# Nanobody mutations against a PqqD family peptide chaperone

The target is the HPr-rel-A system PqqD family peptide chaperone from Nitrosomonas sp.

Target sequence: MVEGFYPTQAHYSSFVEECWKTLNYGSLIIEEWDGEFTVFQPDAGKTHYLNEMSVQILIYIENNAPAALSTADICDYLVKKFQLQTDTAFPKQINKTLRRFDELGLVKQIS

Starting nanobody, numbered sequentially along the chain: QVQLVESGGGLVQAGGSLRLSCAASGSIDSILSAGWYRQAPGKQRELVATILNSGSTYYADSVKGRFTISRDNAKNTVYLQMNSLKPEDTAVYYCRHLIRSGNIIQWYWGQGTQVTVSS

Predicted starting complex, target first:
């Protein structure tokens, strides 16, 4: 019986509307090594080893500073840039990455 | 070492046009993202326009339809064509580019050029 099939809209809708901004203001130094990347935060003295998609998220957010971007905006950009075929899990995966970036001080959630 | 130098600013009457240039010099393999920002007195610096390596462009709502960003890769120069200028466009304009030099990718700022639009 599929009665009650309608998922809780607030849970899924709210995370794609979460908005993010840069904490680095153009200070990140990126080094590429055969399609892999290191990202150095001078103010924090930290280095992160990231894949290309993760780096492109950071670049996109920084290029739109001071405006904030939603998870949905970032997903739309990535889908177009990488010509992705995505499923319903993709926005959740990107949101997890953004929350990890917030924990690392690379971005900040503002809503 | 990479250096960005803006030119083309000046005084212009409302309704007029200016073309800003941002020449990049130094060890430059490519300009991955190019952009213009502006800062009016007492206000925060704001994004005006960007152009990505793909050619995709983005404009602030306040300038859409009046300003055009473009680039000449042979000259490592990025332009901002500003038409139908208004007094509220008065600001110092800065170019800001994401530039690859060897394995290193980082943002650079120009020094700024003044644009003054009189009524």
């Amino acid at each position: 019986m599929v009665e009650g099939f309608y998922p809780t809209q607030a849970h899924y809708s709210s995370f794609v509307e979460e908005c993010w901004k840069t904490l680095n203001y153009g200070s990140l130094i990126i080094e590429e090594w055969d399609g892999e990347f290191t990202v150095f935060q001078p103010d924090a003295g930290k280095t992160h080893y990231l894949n290309e998609m993760s780096v492109q998220i950071l670049i996109y957010i920084e290029n739109n500073a001071p405006a904030a971007l939603s998870t949905a905006d970032i997903c739309d950009y990535l889908v177009k840039k990488f010509q992705l075929q995505t499923d319903t899990a993709f926005p959740k995966q990107i949101n997890k990455t953004l929350r990890r970036f917030d924990e690392l001080g690379l971005v900040k959630q503002i809503s | 070492q990479v250096q960005l130098v803006e030119s083309g600013g000046g005084l212009v009457q409302a309704g007029g046009s200016l073309r800003l240039s941002c020449a990049a010099s130094g060890s430059i393999d490519s300009i991955l993202s190019a952009g213009w920002y502006r800062q009016a007195p007492g206000k925060q610096r704001e994004l005006v326009a960007t152009i990505l390596n793909s050619g995709s462009t983005y404009y602030a709502d306040s300038v859409k339809g009046r300003f055009t960003i473009s680039r000449d890769n042979a000259k490592n120069t990025v332009y901002l064509q500003m038409n139908s200028l208004k007094p509220e466009d008065t600001a110092v304009y800065y170019c800001r580019h994401l530039i690859r030099s060897g394995n290193i990718i980082q943002w650079y700022w120009g020094q700024g050029t003044q644009v003054t639009v009189s009524s």

Every structure and effect on binding described here comes from computation, not from experiment.

## 1. Y58I + N103Y

The Y58I + N103Y variant is predicted to associate about as readily as the parent sequence, which is kept. In CDR3, Tyr103 retains asparagine's backbone hydrogen bond with target Glu32 and adds packing against target Trp33, while binder Arg100 gains packing on that glutamate. In CDR2, Ile58 grazes target Asn64, where tyrosine had no stable contact. The extra contacts bring no net benefit.

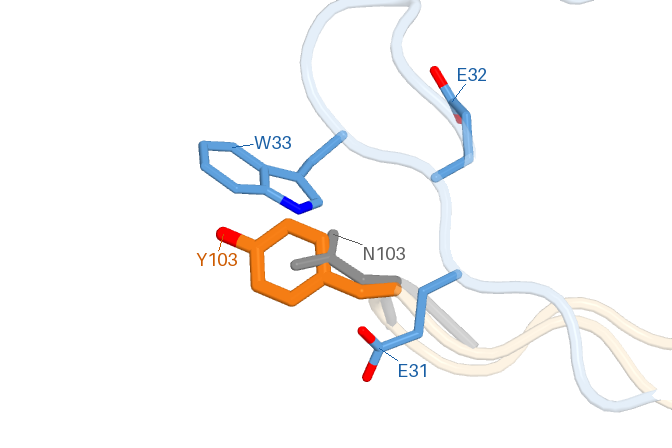
N103Y beside target Glu31, Glu32 and Trp33, with the old side chain gray, the new one orange and target residues blue. Here and below, any dashes link polar atoms that lie close in one sampled model; the text counts only contacts that most of the models share.

## 2. L98M + I105G

The prediction for L98M + I105G is sharply reduced binding, so neither mutation is kept. In the parent CDR3, Leu98 rests against target Ile59 in a helix, while Ile105 meets target Ile30 in a strand through both backbone and side chain. The variant has no reliable pose. Glycine plausibly costs hydrophobic packing and loosens the backbone pairing.

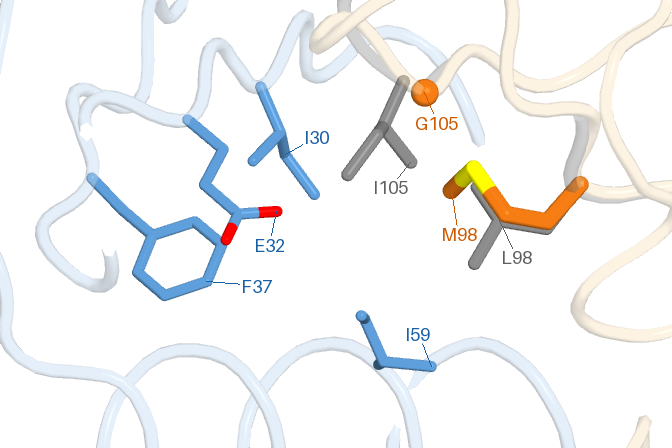
L98M + I105G overlaid on the parent pose, near target Ile30, Phe37 and Ile59.

## 3. S33P + L52V

Predicted binding under S33P + L52V is impaired, and the parent sequence stays. In CDR1, Ser33 hydrogen-bonds to target Asn63, whereas proline, lacking a hydroxyl, only packs there. Shortening Leu52 in CDR2 removes a faint contact with the same asparagine. The lost hydrogen bond is a likely cause, though it is not isolated.

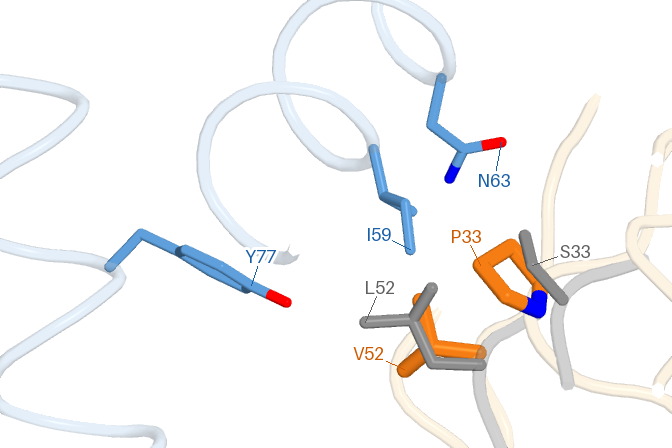
S33P + L52V near target Ile59, Asn63 and Tyr77.

## 4. N103K + I105V

With N103K + I105V introduced, modelled affinity falls steeply, and the pair is dropped. Both CDR3 positions form backbone hydrogen bonds with the target strand in the parent, but the variant cannot be placed with confidence. Valine may cover target Ile30 less well, or lysine may disturb the binder loop.

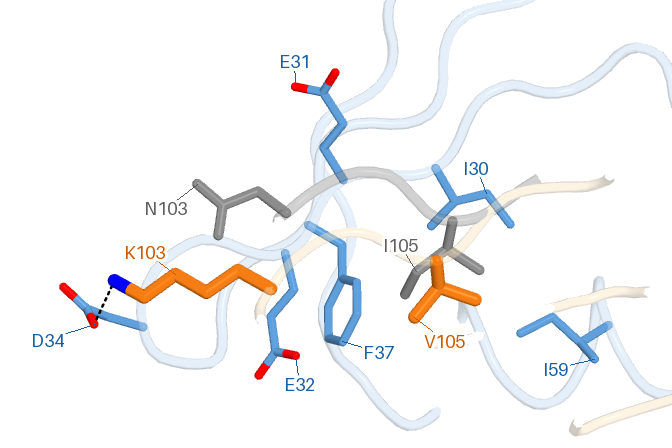
N103K + I105V beside target Ile30, Glu31, Glu32 and Asp34.

## 5. S33V + R96N

The S33V + R96N variant is expected to associate far less readily and is discarded. Arg96, at the base of CDR3, forms a salt bridge with target Glu62 and hydrogen-bonds to its backbone. Short, neutral asparagine cannot replace the charge, and Val33 lacks the hydroxyl for target Asn63. With no dependable pose, either loss could be responsible.

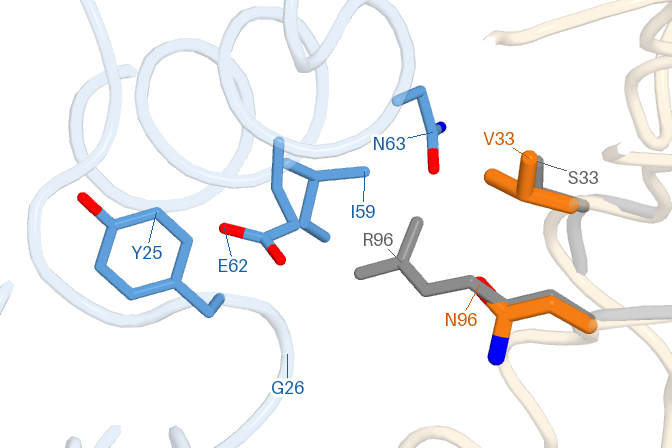
S33V + R96N overlaid on the parent pose, near target Glu62 and Asn63.

## 6. L52I + I105L

L52I + I105L is predicted to reduce binding greatly, leaving the parent sequence unchanged. Both mutations preserve size and hydrophobicity but move a branch point. Binder Leu52 only brushes target Asn63, so the fit of binder Ile105 against target Ile30 seems the likelier issue. The variant's geometry is too uncertain to confirm this.

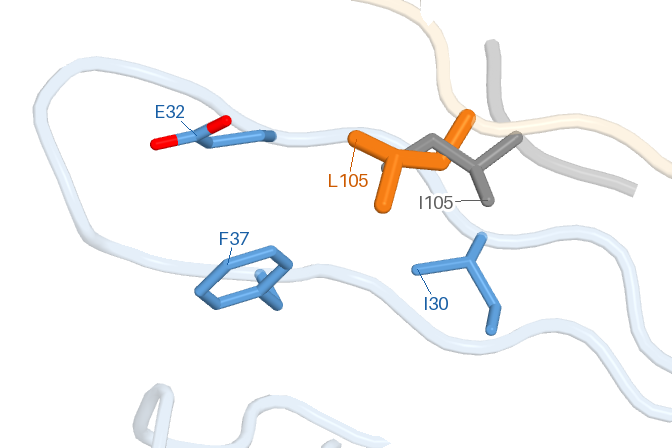
I105L near target Ile30, Glu32 and Phe37.

## 7. N103G + W107P

Computed binding under N103G + W107P is severely impaired, and neither mutation carries forward. In the parent CDR3, Trp107 lies across target Gly26, Ile30, Ile59 and Glu62 and hydrogen-bonds to target Asn63. No trustworthy pose emerges, but proline presumably cannot span this patch, and Gly103 may loosen the pairing with target Glu32.

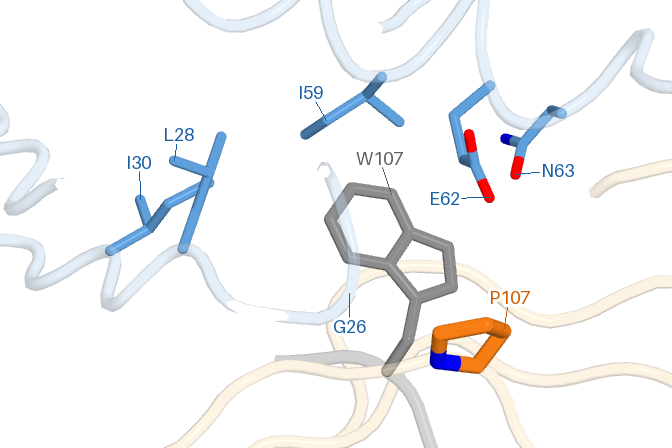
W107P among target Gly26, Ile30, Ile59, Glu62 and Asn63.

## 8. L98I + I104T

With L98I + I104T introduced, predicted affinity drops sharply, so the parent sequence stands. The original CDR3 residues pack against target Ile59 and Glu31, respectively, and the variant's contacts are unresolved. Threonine offers less nonpolar surface, while isoleucine's different branching may fit poorly against the target helix.

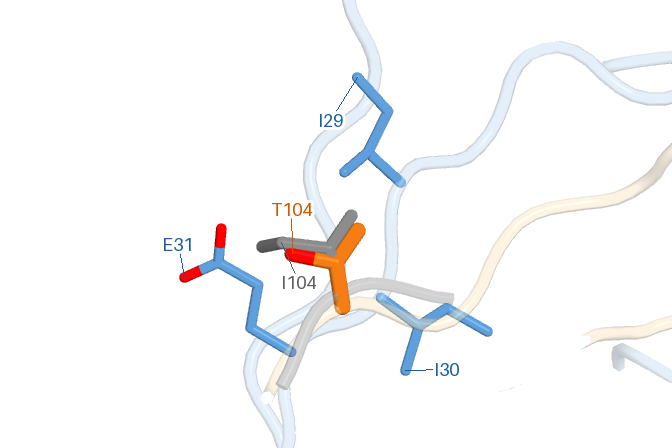
I104T beside target Ile29, Ile30 and Glu31.

## 9. L52V + I104E

The L52V + I104E variant is modelled to associate much less readily and is set aside. Its pose is uncertain, but Glu104 would replace a hydrophobic contact with a negative charge beside target Glu31, suggesting repulsion. Binder Val52 may also lose the light touch on target Asn63.

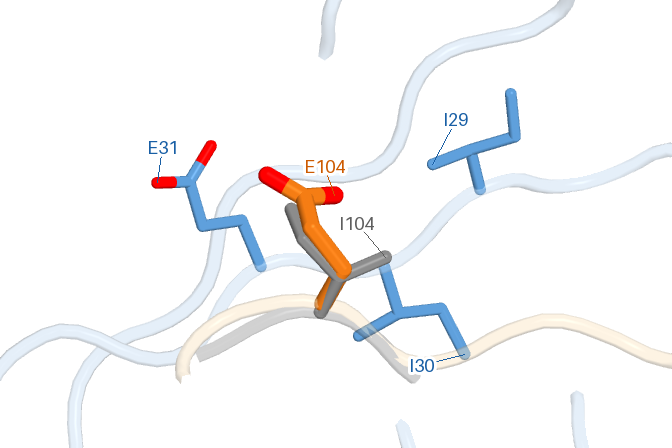
I104E overlaid on the parent pose, beside target Ile29, Ile30 and Glu31.

## 10. L52F + W107K

The prediction for L52F + W107K is much weaker binding, and the pair is not kept. Lysine could in principle pair with target Glu62, but it lacks the broad ring that binder Trp107 lays on target Ile30 and Ile59. Binder Phe52 might crowd target Asn63. There is no reliable pose to test either idea.

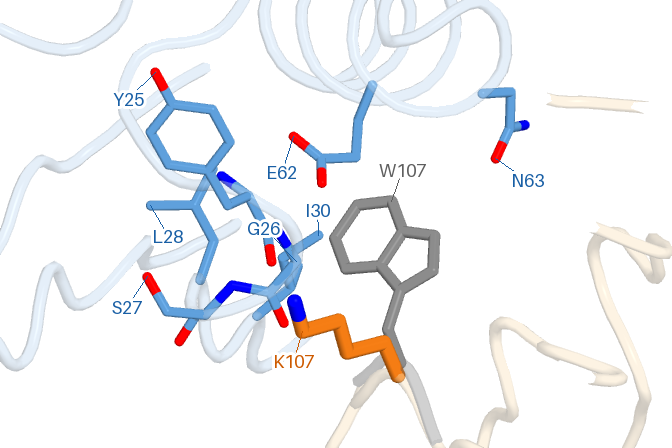
W107K overlaid on the parent pose, near target Gly26, Ile30, Glu62 and Asn63.

## 11. L98R + I104V

Modelled binding under L98R + I104V is heavily impaired, so the parent sequence remains. The complex is poorly defined, but binder Arg98 would bring a long, charged side chain to hydrophobic target Ile59, a probable mismatch. Binder Val104 also shortens the side chain facing target Glu31.

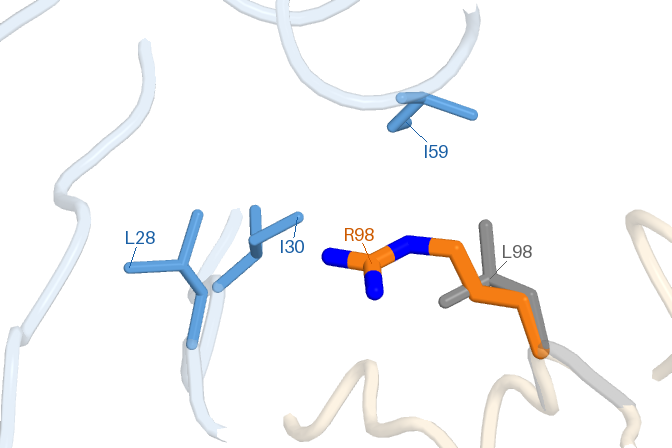
L98R overlaid on the parent pose, near target Leu28, Ile30 and Ile59.

## 12. S33H + W107F

With S33H + W107F introduced, expected affinity falls a long way, and the variant is dropped. Both original binder residues hydrogen-bond to target Asn63. Phenylalanine is aromatic but smaller than tryptophan and lacks its ring NH, while histidine may be too bulky for serine's place. The new contacts cannot be assigned reliably.

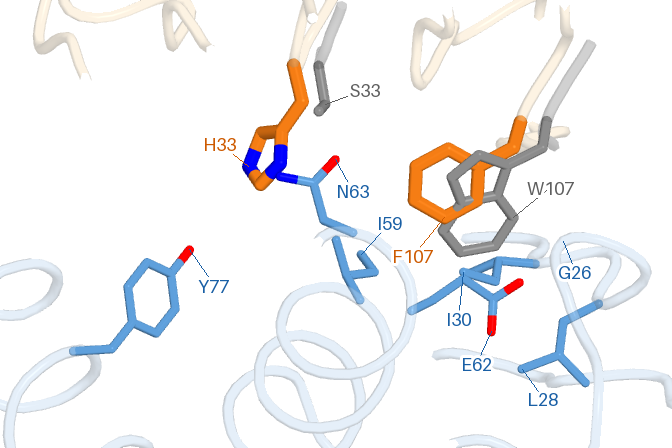
S33H + W107F near target Ile30, Ile59, Asn63 and Tyr77.

## 13. Y58E + I104L

The Y58E + I104L variant is predicted to associate more readily and becomes the parent sequence. In CDR2, Glu58 lightly touches target Tyr60 and Asn64, where tyrosine made no lasting contact. In CDR3, Leu104 preserves packing on target Glu31. A carboxylate may suit those polar helix residues, although such faint contacts do not fully explain the gain.

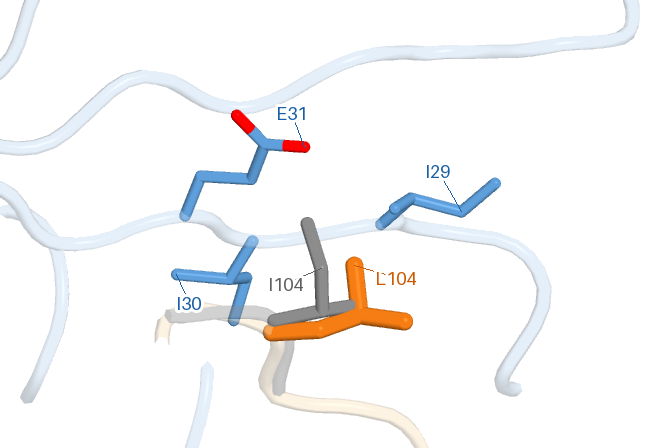
I104L beside target Ile29, Ile30 and Glu31.

## 14. N103D + I105V

N103D + I105V is computed to reduce binding sharply against the new parent sequence and is not adopted. No clear pose results. Binder Asp103 would put a negative charge near its backbone partner, target Glu32. Binder Val105, shared with variant 4, again points to poorer packing on target Ile30 without proving it.

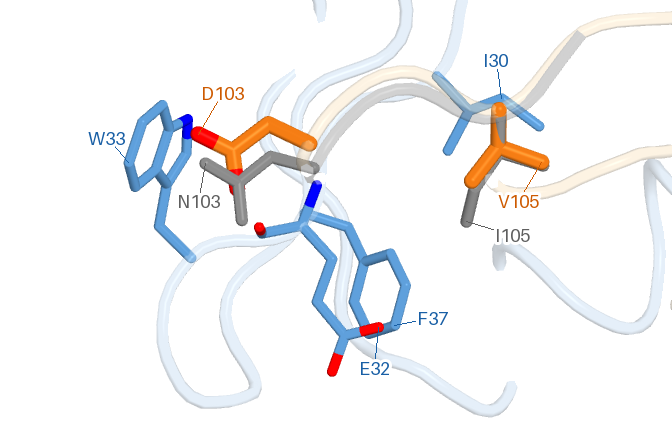
N103D + I105V overlaid on the parent pose, near target Ile30, Glu32 and Trp33.

## 15. L98V + L104I

Predicted binding under L98V + L104I is improved, making this the parent sequence. Binder position 104 returns to isoleucine and still packs against target Glu31. Binder Val98 only skims target Ile59 and Asn63, where leucine packed on the former, and binder Glu58 gains a hydrogen bond to target Tyr60. The smaller valine may let the nanobody settle better against the helix.

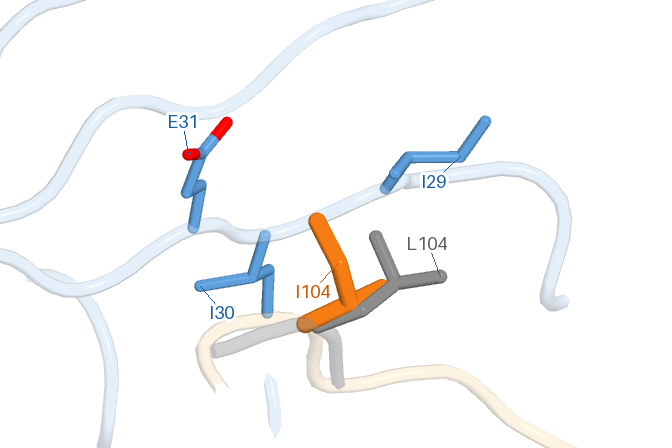
L104I beside target Ile29, Ile30 and Glu31.

## 16. I105W + W107Y

With I105W + W107Y introduced, computed affinity falls steeply, and the parent sequence is retained. In that parent, both CDR3 residues pack on target Ile30, and Trp107 now also reaches target Leu28. The variant has no credible pose. Trp105 may crowd the target strand, while Tyr107 may not reproduce the indole's coverage or hydrogen-bond geometry.

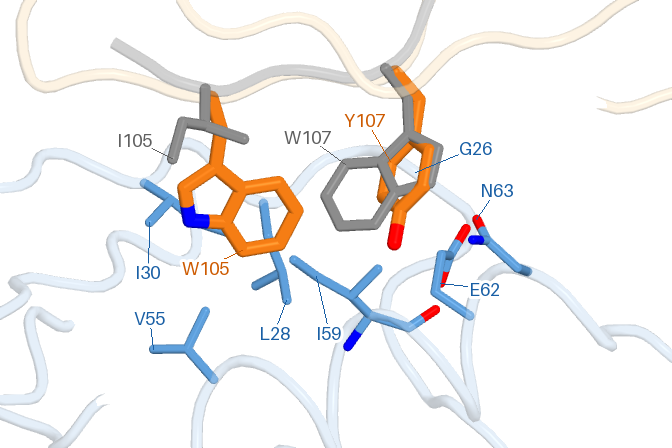
I105W + W107Y overlaid on the parent pose, near target Leu28, Ile30, Ile59 and Asn63.

## The best design and what the target favors

Variant 15 is the best overall. It differs from the start only by Y58E + L98V and is predicted to bind far better, with a confidently modelled interface.

Final sequence: QVQLVESGGGLVQAGGSLRLSCAASGSIDSILSAGWYRQAPGKQRELVATILNSGSTEYADSVKGRFTISRDNAKNTVYLQMNSLKPEDTAVYYCRHVIRSGNIIQWYWGQGTQVTVSS

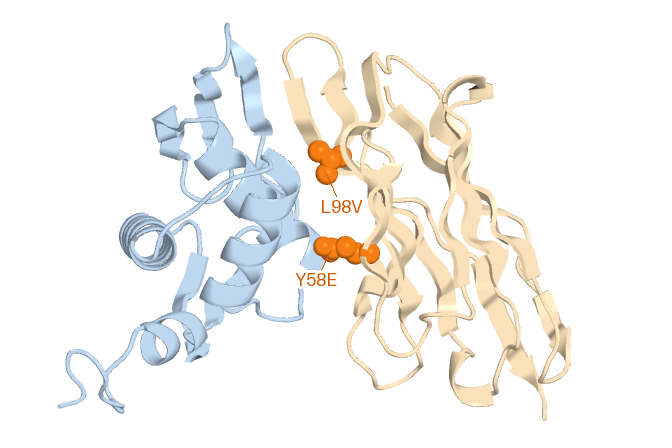
The final complex, with the target pale blue, the binder pale orange and the Y58E + L98V side chains as orange spheres.

The predictions favor a CDR3 that pairs with the target strand through the backbones of Asn103 and Ile105, with isoleucine or leucine at 104 and Trp107 bridging strand and helix. Binder Arg96 and Arg100 supply positive charge for target Glu62 and Glu32, respectively.

Along the target helix, they favor hydrogen-bonding side chains: binder Ser33 and Trp107 for target Asn63, framework Tyr37 for its backbone, and binder Glu58 for target Tyr60. A small hydrophobic residue at binder position 98 does well alongside Glu58.

They argue against replacing binder Ile105 or Trp107, even conservatively, losing Ser33 or Arg96, or placing polar or charged residues at 98 and 104. Because every variant pairs two mutations, these preferences for individual positions remain inferences.